Substitutions in a nanobody against ferrous iron transport protein A

The target is ferrous iron transport protein A from Vampirovibrio, possibly one domain of it. Residues are numbered sequentially along each chain as shown.

Target sequence: MQLLQADVGKTLFIRTIADPQAATAAIRLGISSGETVVLAAKVPGGPLVLQRGNVEIALGRDICKHIEVDAE

Starting nanobody, the first incumbent: EVQLQESGGGLVQAGGSLRLSCAASGSISSDSTMGWYRQAPGKQREVVAVISSEETAKYVDSVKGRFTISRDNAKNTVYLQMNSLKPEDTAVYYCNVYRPGGISIVEWGKGTLVTVSS

Predicted structure:
């Protein structure tokens, strides 16, 4: 499913990041295909917040639309 | 490195008011969004309000008309005026800062407790 459709609090497996620029930027923060993250928050009209270990990362919705995940 | 510190929490009767402040030490981006979140015991942390660098505010429905978010860009400080408080507003309140677009690390404060008695 698309990351934007996931529910807050769910553990997500990242399947694909379809945009090359988004994929490159995400790798620098440890977000890539095969990683597991928790959707920690959806900001109204703003980014999604992913938790990976002890770090929370804000992803703008323009980037989230290129990310496919599996919910647990 | 940015550090955030909340203040202004405390115990208040239902129907009362509190004003929270959160000051950022260090530099934040000129386009940063600041926000307030809360976490009640046994619940997930939820967004309360956010305010853009242009001072455009957005709220969750449960606080609209009761809470007002504002910011002072000269002091890198975000405020939350909480009026008409209800027992269900009891939580630890956290501020944060992040860039609204792209990919960035979210900076969080340590939290301040608000308790609303009936």
């Amino acid at each position: 499913m698309q990351l934007l459709q996931a529910d807050v609090g769910k553990t997500l497996f990242i399947r694909t990041i379809a945009d090359p620029q988004a994929a490159t930027a995400a790798i620098r923060l440890g977000i890539s295909s095969g990683e597991t993250v928790v959707l920690a928050a959806k900001v109204p009209g703003g980014p999604l917040v992913l938790q990976r270990g002890n770090v929370e990362i804000a992803l703008g919705r323009d980037i989230c639309k290129h990310i496919e995940v599996d919910a647990e | 490195e940015v550090q955030l510190q909340e203040s202004g929490g405390g115990l208040v009767q239902a129907g009362g008011s509190l004003r929270l402040s959160c000051a950022a030490s260090g530099s934040i981006s000129s386009d940063s969004t600041m926000g307030w979140y809360r976490q009640a015991p046994g619940k997930q942390r939820e967004v309360v309000a956010v305010i853009s660098s242009e001072e455009t505010a957005k709220y969750v429905d449960s606080v609209k008309g009761r809470f007002t978010i504002s910011r002072d860009n000269a002091k890198n400080t975000v405020y939350l005026q909480m009026n008409s408080l209800k027992p269900e507003d009891t939580a630890v309140y956290y501020c944060n800062v992040y860039r609204p677009g792209g990919i960035s690390i979210v900076e969080w404060g340590k939290g301040t407790l608000v308790t609303v008695s009936s």

Every structure and every outcome below is computed, by predicting the complex and judging its interface; nothing here has been measured.

Problem: What happens to affinity for the target when S104G/I105L is introduced into the binder? Both residues sit in CDR3. Ser104 makes a backbone-to-backbone hydrogen bond with the target's Ala58, and Ile105 packs against the target's Leu29 and Val55.

Solution: Affinity is predicted to fall, and the starting design remains the incumbent. Neither Gly104 nor Leu105 settles into a reliable predicted position. Glycine is the most flexible residue, so it may loosen this stretch of the loop, but the two substitutions came together and their effects cannot be separated.

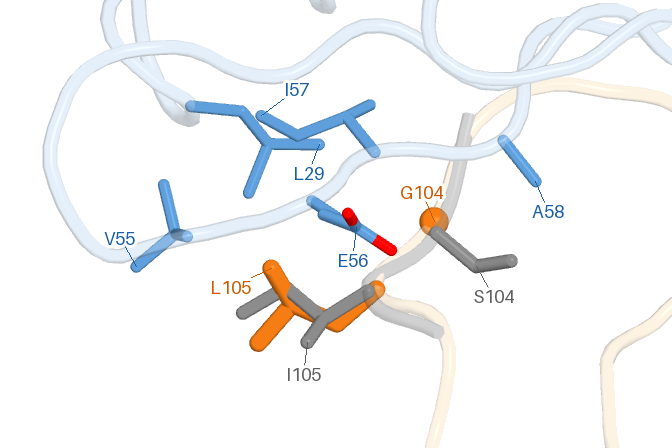
S104G and I105L in the binder, with the old side chains gray, the new ones orange, and target residues Leu29, Val55, Glu56, Ile57 and Ala58 blue. Only one of the repeated predictions is pictured each time, with dashes for its possible hydrogen bonds; the text counts only contacts that most of the models share.

Problem: Explain how G101Y/I103A changes binding to the target. Gly101, in CDR3, only grazes the target's Gly60. Ile103, in the same loop, packs against a greasy patch of the target: Ala25, Ala26, Leu29, Leu59 and Ile63.

Solution: It is predicted to boost binding, and the double variant becomes the incumbent. Tyr101 now packs against the target's Asp62, and the neighbouring Gly102 gains a backbone hydrogen bond to that same residue. Ala103 keeps only light contact with the patch. The new contacts at Asp62 probably outweigh the packing given up at 103, though this step alone cannot say how much each substitution contributes.

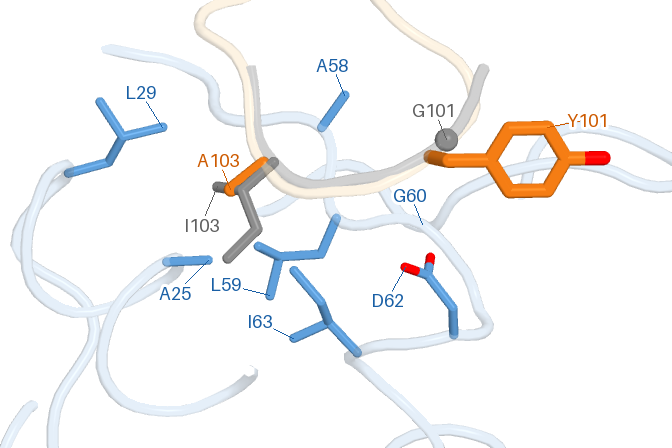
G101Y and I103A in the binder, shown with target residues Ala25, Leu29, Ala58, Leu59, Gly60, Asp62 and Ile63.

Problem: State whether Y98H is favourable or unfavourable for binding. Tyr98 lies in CDR3 and packs against the target's Val43, Pro47 and Ala58.

Solution: Favourable, by prediction, so His98 joins the incumbent. It packs against the same three target residues as the tyrosine did, so the contacts do not explain the gain. One possibility is that a smaller, more polar ring is better suited to this spot.

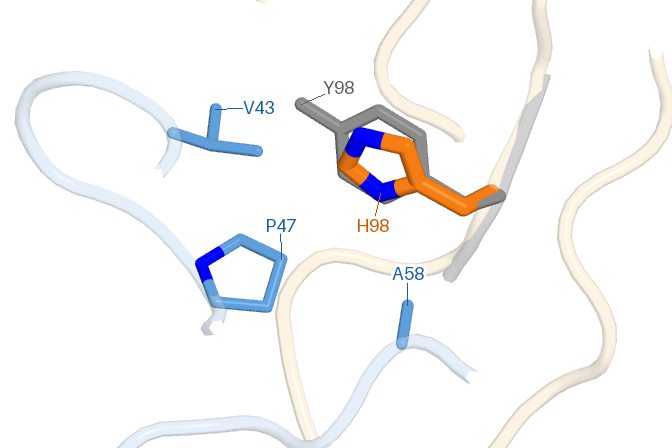
Y98H in the binder, shown with target residues Val43, Pro47 and Ala58.

Problem: Tell me whether the Y101K variant gains or loses affinity for the target. In the incumbent, CDR3 residue Tyr101 lies lightly against the target's Gly60 and Asp62.

Solution: It is predicted to lose affinity, and the incumbent keeps Tyr101. Lys101 does pack against Asp62, and its positive charge ought to suit an acidic partner. Elsewhere, however, the binder's Lys58 loses its packing on the target's Gly45, His98 on Ala58, and Val106 on Val49. The lysine's local contact apparently does not make up for that wider loosening.

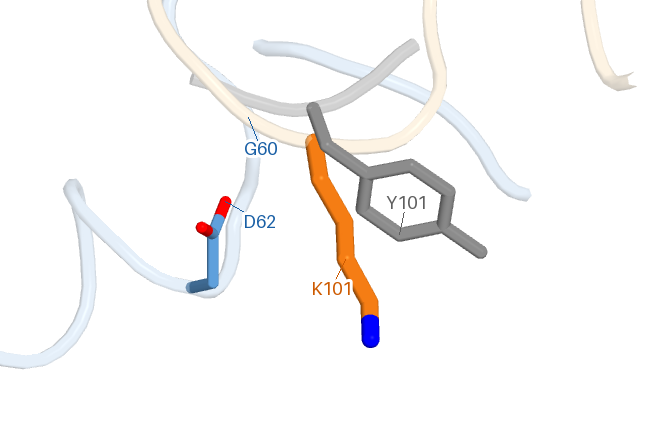
Y101K in the binder, shown with target residues Gly60 and Asp62.

Problem: What happens to affinity for the target when K58N/H98Y is introduced into the binder? Lys58, in CDR2, packs against the target's Pro44 and Gly45. His98, in CDR3, packs against Val43, Pro47 and Ala58.

Solution: Affinity is predicted to fall, and the incumbent stands. Asn58 still packs against Pro44 but no longer against Gly45, as might be expected of a shorter side chain. Tyr98 touches the same three target residues as His98. With two substitutions made at once, the loss cannot be assigned to either.

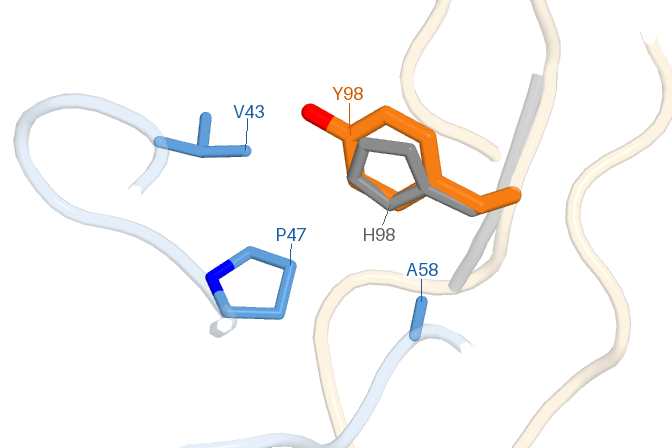
H98Y in the binder, part of the K58N/H98Y step, shown with target residues Val43, Pro47 and Ala58.

Problem: Explain how T33V changes binding to the target. Thr33 is in CDR1 and has no steady contact with the target.

Solution: It is predicted to boost binding, and Val33 is carried forward in the new incumbent. The valine does not make steady contact with the target either, so the contacts leave the gain unexplained. The change swaps a polar side chain for a greasy one of similar size, and any benefit is presumably indirect, acting within the binder itself.

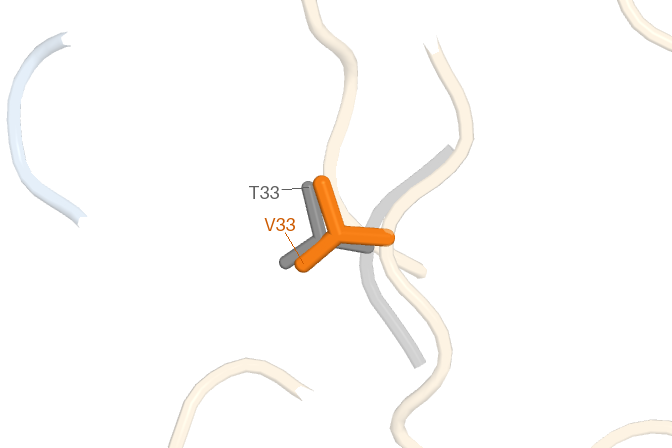
T33V in the binder, where no target residue is close enough to be drawn.

Problem: State whether A103K/I105R is favourable or unfavourable for binding. Both positions are in CDR3. Ala103 rests lightly near the target's Ala25, Leu29, Ala58, Leu59 and Ile63, while Ile105 packs against Leu29.

Solution: Strongly unfavourable, by prediction, and the incumbent is unchanged. Neither new side chain finds a dependable predicted position. The likely reason is charge: two long, positively charged side chains replace small or greasy ones facing a largely greasy surface. The step does not show which of them does more harm.

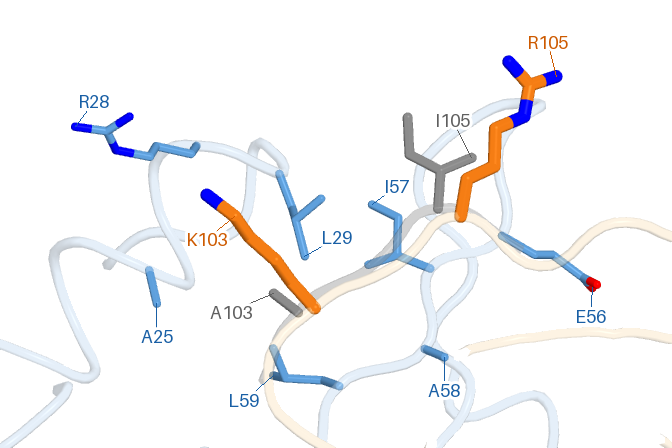
A103K and I105R in the binder, shown with target residues Ala25, Arg28, Leu29, Glu56, Ile57, Ala58 and Leu59.

Problem: Tell me whether the A103I variant gains or loses affinity for the target. CDR3 residue Ala103 makes only light contact with the target's Ala25, Leu29, Ala58, Leu59 and Ile63.

Solution: It is predicted to lose affinity, and Ala103 stays in the incumbent. Ile103 packs against more of the target, reaching Ala25, Ala26, Leu29, Ile57 and Leu59, yet the design fares worse. Since this is a single substitution, it shows that the incumbent favours alanine here. The larger side chain may crowd the site, though the contacts themselves do not prove it.

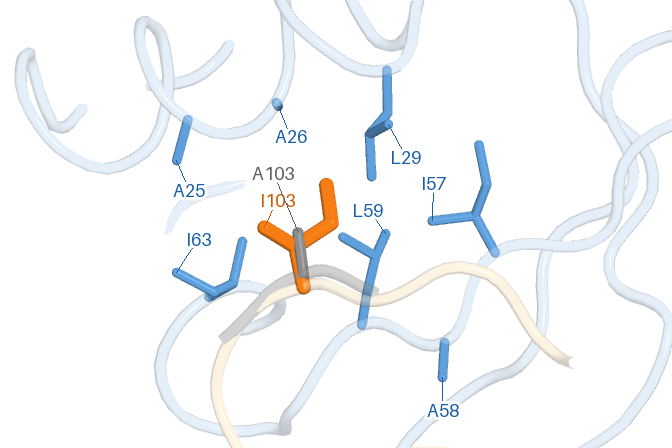
A103I in the binder, shown with target residues Ala25, Ala26, Leu29, Ile57, Ala58, Leu59 and Ile63.

Problem: What happens to affinity for the target when Y101R/A103I is introduced into the binder? In CDR3, Tyr101 lightly touches the target's Gly60 and Asp62, and Ala103 lies near Ala25, Leu29, Ala58, Leu59 and Ile63.

Solution: Affinity is predicted to fall, and the incumbent holds its place. Arg101 packs against Asp62, a partner of opposite charge, Ile103 packs broadly over the greasy patch, and His98 gains packing on the target's Val43. These extra contacts bring no overall benefit. Isoleucine at 103 was already unfavourable alone, so it may account for some of the loss, while the arginine's own effect stays unresolved.

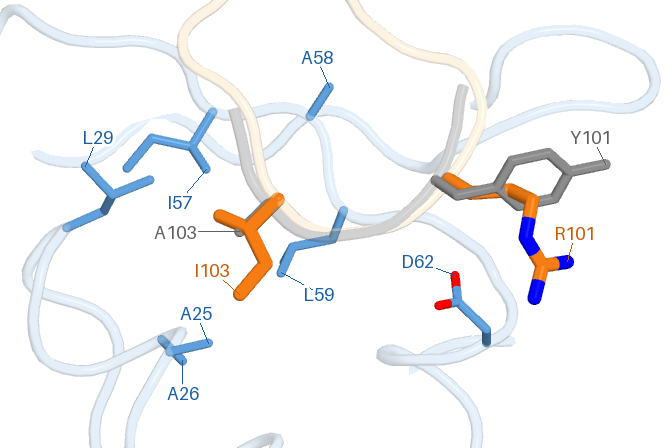
Y101R and A103I in the binder, shown with target residues Ala25, Ala26, Leu29, Ile57, Ala58, Leu59 and Asp62.

Problem: Explain how G102V changes binding to the target. Gly102, in CDR3, makes a backbone-to-backbone hydrogen bond with the target's Gly60 and another backbone hydrogen bond to Asp62.

Solution: It is predicted to erode binding severely, and Gly102 remains in the incumbent. Val102 has no trustworthy predicted placement, so neither hydrogen bond can be counted on. Glycine has no side chain to accommodate, and the bulk that valine adds probably does not fit here.

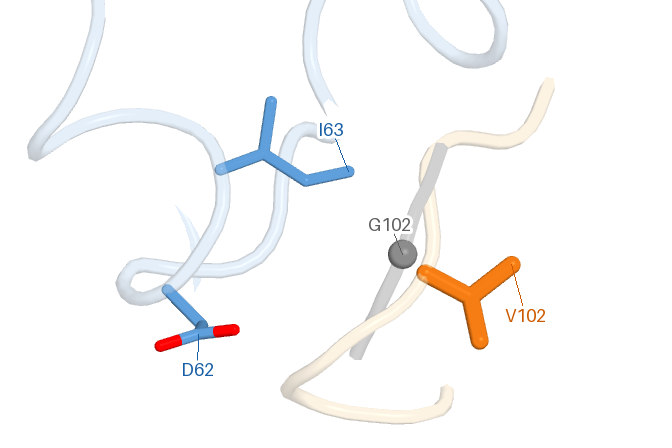
G102V in the binder, shown with target residues Asp62 and Ile63.

Problem: State whether A103L is favourable or unfavourable for binding. Ala103, in CDR3, sits lightly against the target's Ala25, Leu29, Ala58, Leu59 and Ile63.

Solution: Strongly unfavourable, by prediction, and the incumbent is retained. Leu103 packs against Ala25, Ala26, Leu29, Leu59 and Ile63, so once more a fuller greasy contact accompanies a poorer design. As with isoleucine, the side chain may simply be too large for the space the current loop leaves.

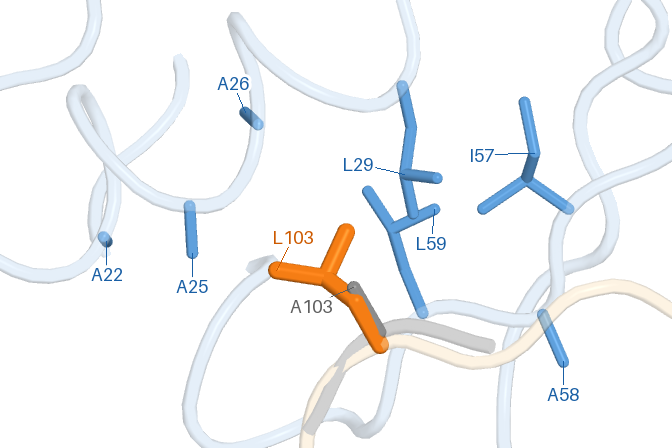
A103L in the binder, shown with target residues Ala22, Ala25, Ala26, Leu29, Ile57, Ala58 and Leu59.

Problem: Tell me whether the H98Y variant gains or loses affinity for the target. In the incumbent, CDR3 residue His98 packs against the target's Pro47 and Ala58.

Solution: It is predicted to lose a great deal of affinity, and His98 stays. Tyr98 packs against Val43 as well as Pro47 and Ala58, and Ala103 gains packing on the target's Ala26, so the contact pattern does not explain the loss. Made alone, the substitution does confirm the preference for histidine, whose smaller, more polar ring may be what suits the site.

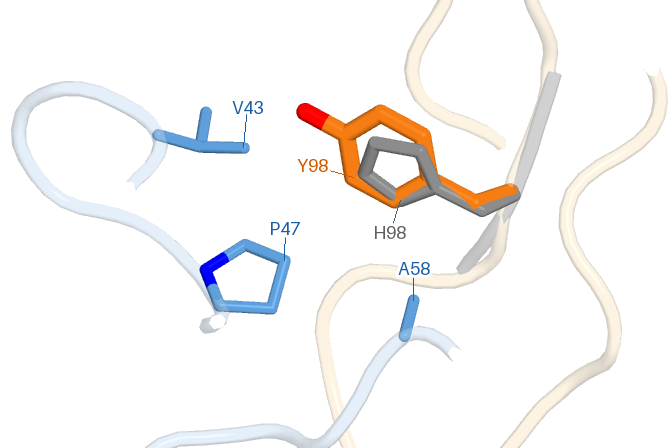
H98Y in the binder, shown with target residues Val43, Pro47 and Ala58.

Problem: What happens to affinity for the target when S104A is introduced into the binder? Ser104, in CDR3, makes a backbone-to-backbone hydrogen bond with the target's Ala58.

Solution: Affinity is predicted to fall sharply, and the incumbent keeps its serine. Ala104 preserves that hydrogen bond, and Ala103 gains packing on the target's Ala26. On the other side, the binder's Tyr37 loses its packing on Ala41 and His98 loses its packing on Ala58. The substitution removes only a hydroxyl group, so that small polar group may matter to the loop.

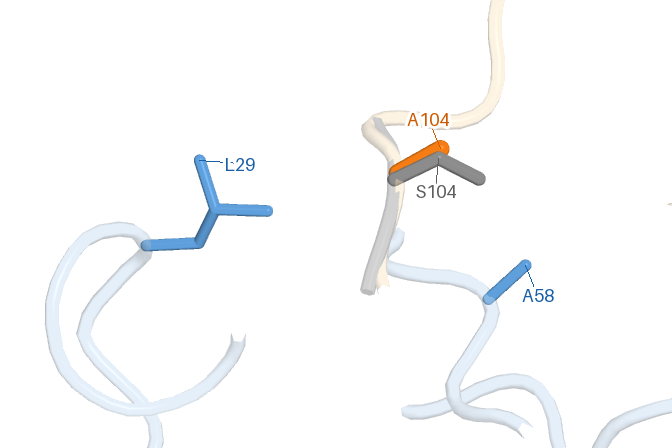
S104A in the binder, shown with target residues Leu29 and Ala58.

Problem: Explain how S104M changes binding to the target. The starting point is the same CDR3 serine, with its backbone-to-backbone hydrogen bond to the target's Ala58.

Solution: It is predicted to erode binding severely, leaving the incumbent as it was. Met104 has no well-defined predicted position, and the hydrogen bond can no longer be relied on. Methionine is both larger and greasier than serine, and either property could be the cause.

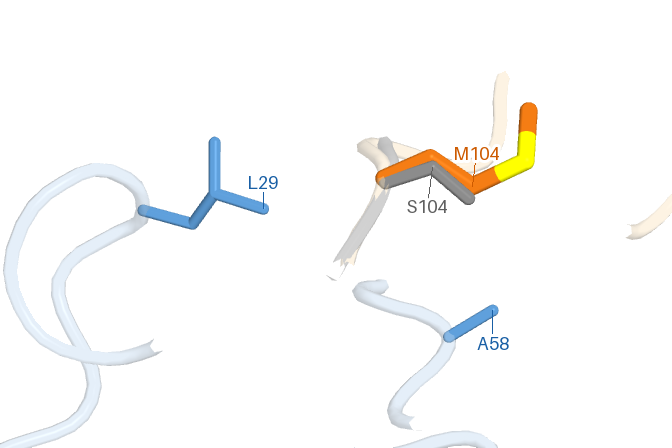
S104M in the binder, shown with target residues Leu29 and Ala58.

Problem: State whether P100V/G102Y is favourable or unfavourable for binding. Pro100, in CDR3, brushes the target's Pro47 and Gly60. Gly102 holds its backbone hydrogen bonds to Gly60 and Asp62.

Solution: Strongly unfavourable, by prediction, and the incumbent survives. Val100 brushes the same two residues, Tyr102 keeps both hydrogen bonds, and His98 even gains packing on Val43. The listed contacts therefore do not explain the loss. Added bulk at 102 is a plausible cause, but the change at 100 is mixed in with it.

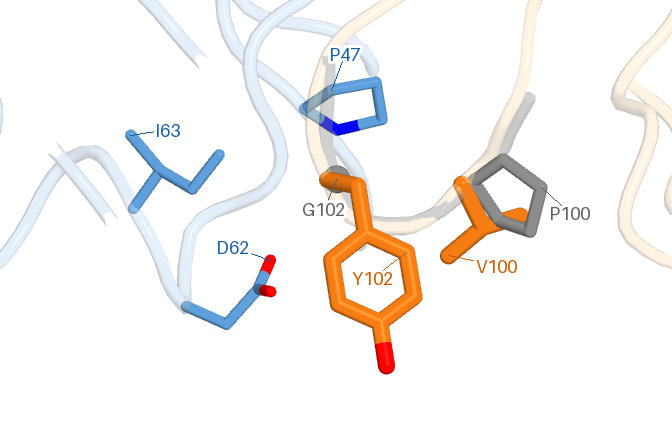
P100V and G102Y in the binder, shown with target residues Pro47, Asp62 and Ile63.

Problem: Tell me whether the R99E variant gains or loses affinity for the target. Arg99, in CDR3, has only slight contact with the target's Pro47 and Ala58.

Solution: It is predicted to lose affinity, and the incumbent is kept. Glu99 has the same slight contacts, so they do not account for the result. The clearest difference is the reversal of charge, which may be unwelcome at this position.

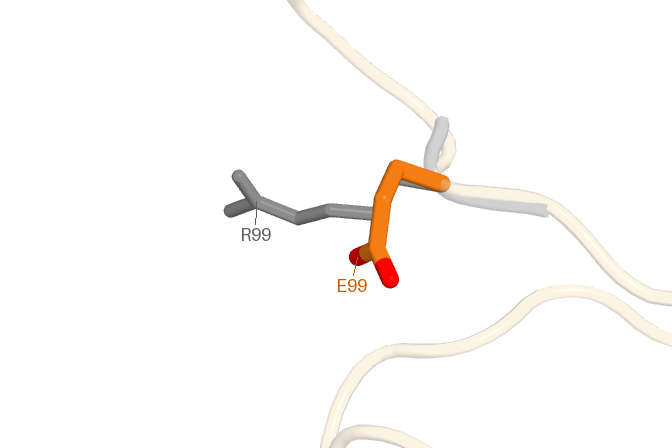
R99E in the binder, where no target residue is close enough to be drawn.

The overall best is therefore the incumbent reached with T33V, which carries T33V/Y98H/G101Y/I103A relative to the start and is predicted to be far better than it.

Final sequence: EVQLQESGGGLVQAGGSLRLSCAASGSISSDSVMGWYRQAPGKQREVVAVISSEETAKYVDSVKGRFTISRDNAKNTVYLQMNSLKPEDTAVYYCNVHRPYGASIVEWGKGTLVTVSS

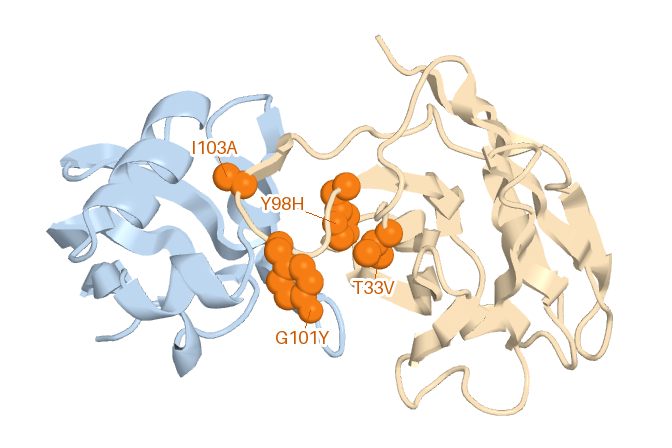
The whole final complex, with the target pale blue, the binder pale orange, and the side chains that differ from the start as orange spheres.

What does this target want from a binder? In the final model, CDR3 carries much of the interface. Val106 packs against the target's Val49, Glu56, Ile57 and Ala58 and adds a backbone hydrogen bond to Glu56. Framework residues help: Arg45 forms a salt bridge with Glu56, Trp108 packs on it and hydrogen-bonds to it, and Val47 packs on Pro44. None of these four was varied, so their importance is inferred from contacts alone.

At the tested positions, the predictions favor histidine over tyrosine at 98, glycine at 102, and serine at 104, where glycine (tried alongside I105L), alanine and methionine all fared worse. They favor a small alanine at 103: isoleucine and leucine both fared worse despite fuller packing. At 101, tyrosine is preferred to lysine, while its advantage over glycine was seen only together with I103A. Valine at 33 helps for reasons the contacts do not show. A greasy residue at 105 suits the target's Leu29, though its replacements were tried only in pairs.

The predictions advise against bulk at 102 or 103 and reversed charge at 99, and they make positive charge at 103 and 105 together look costly. They also warn against judging a substitution by how much it touches, since several variants here gained contacts and still fared worse.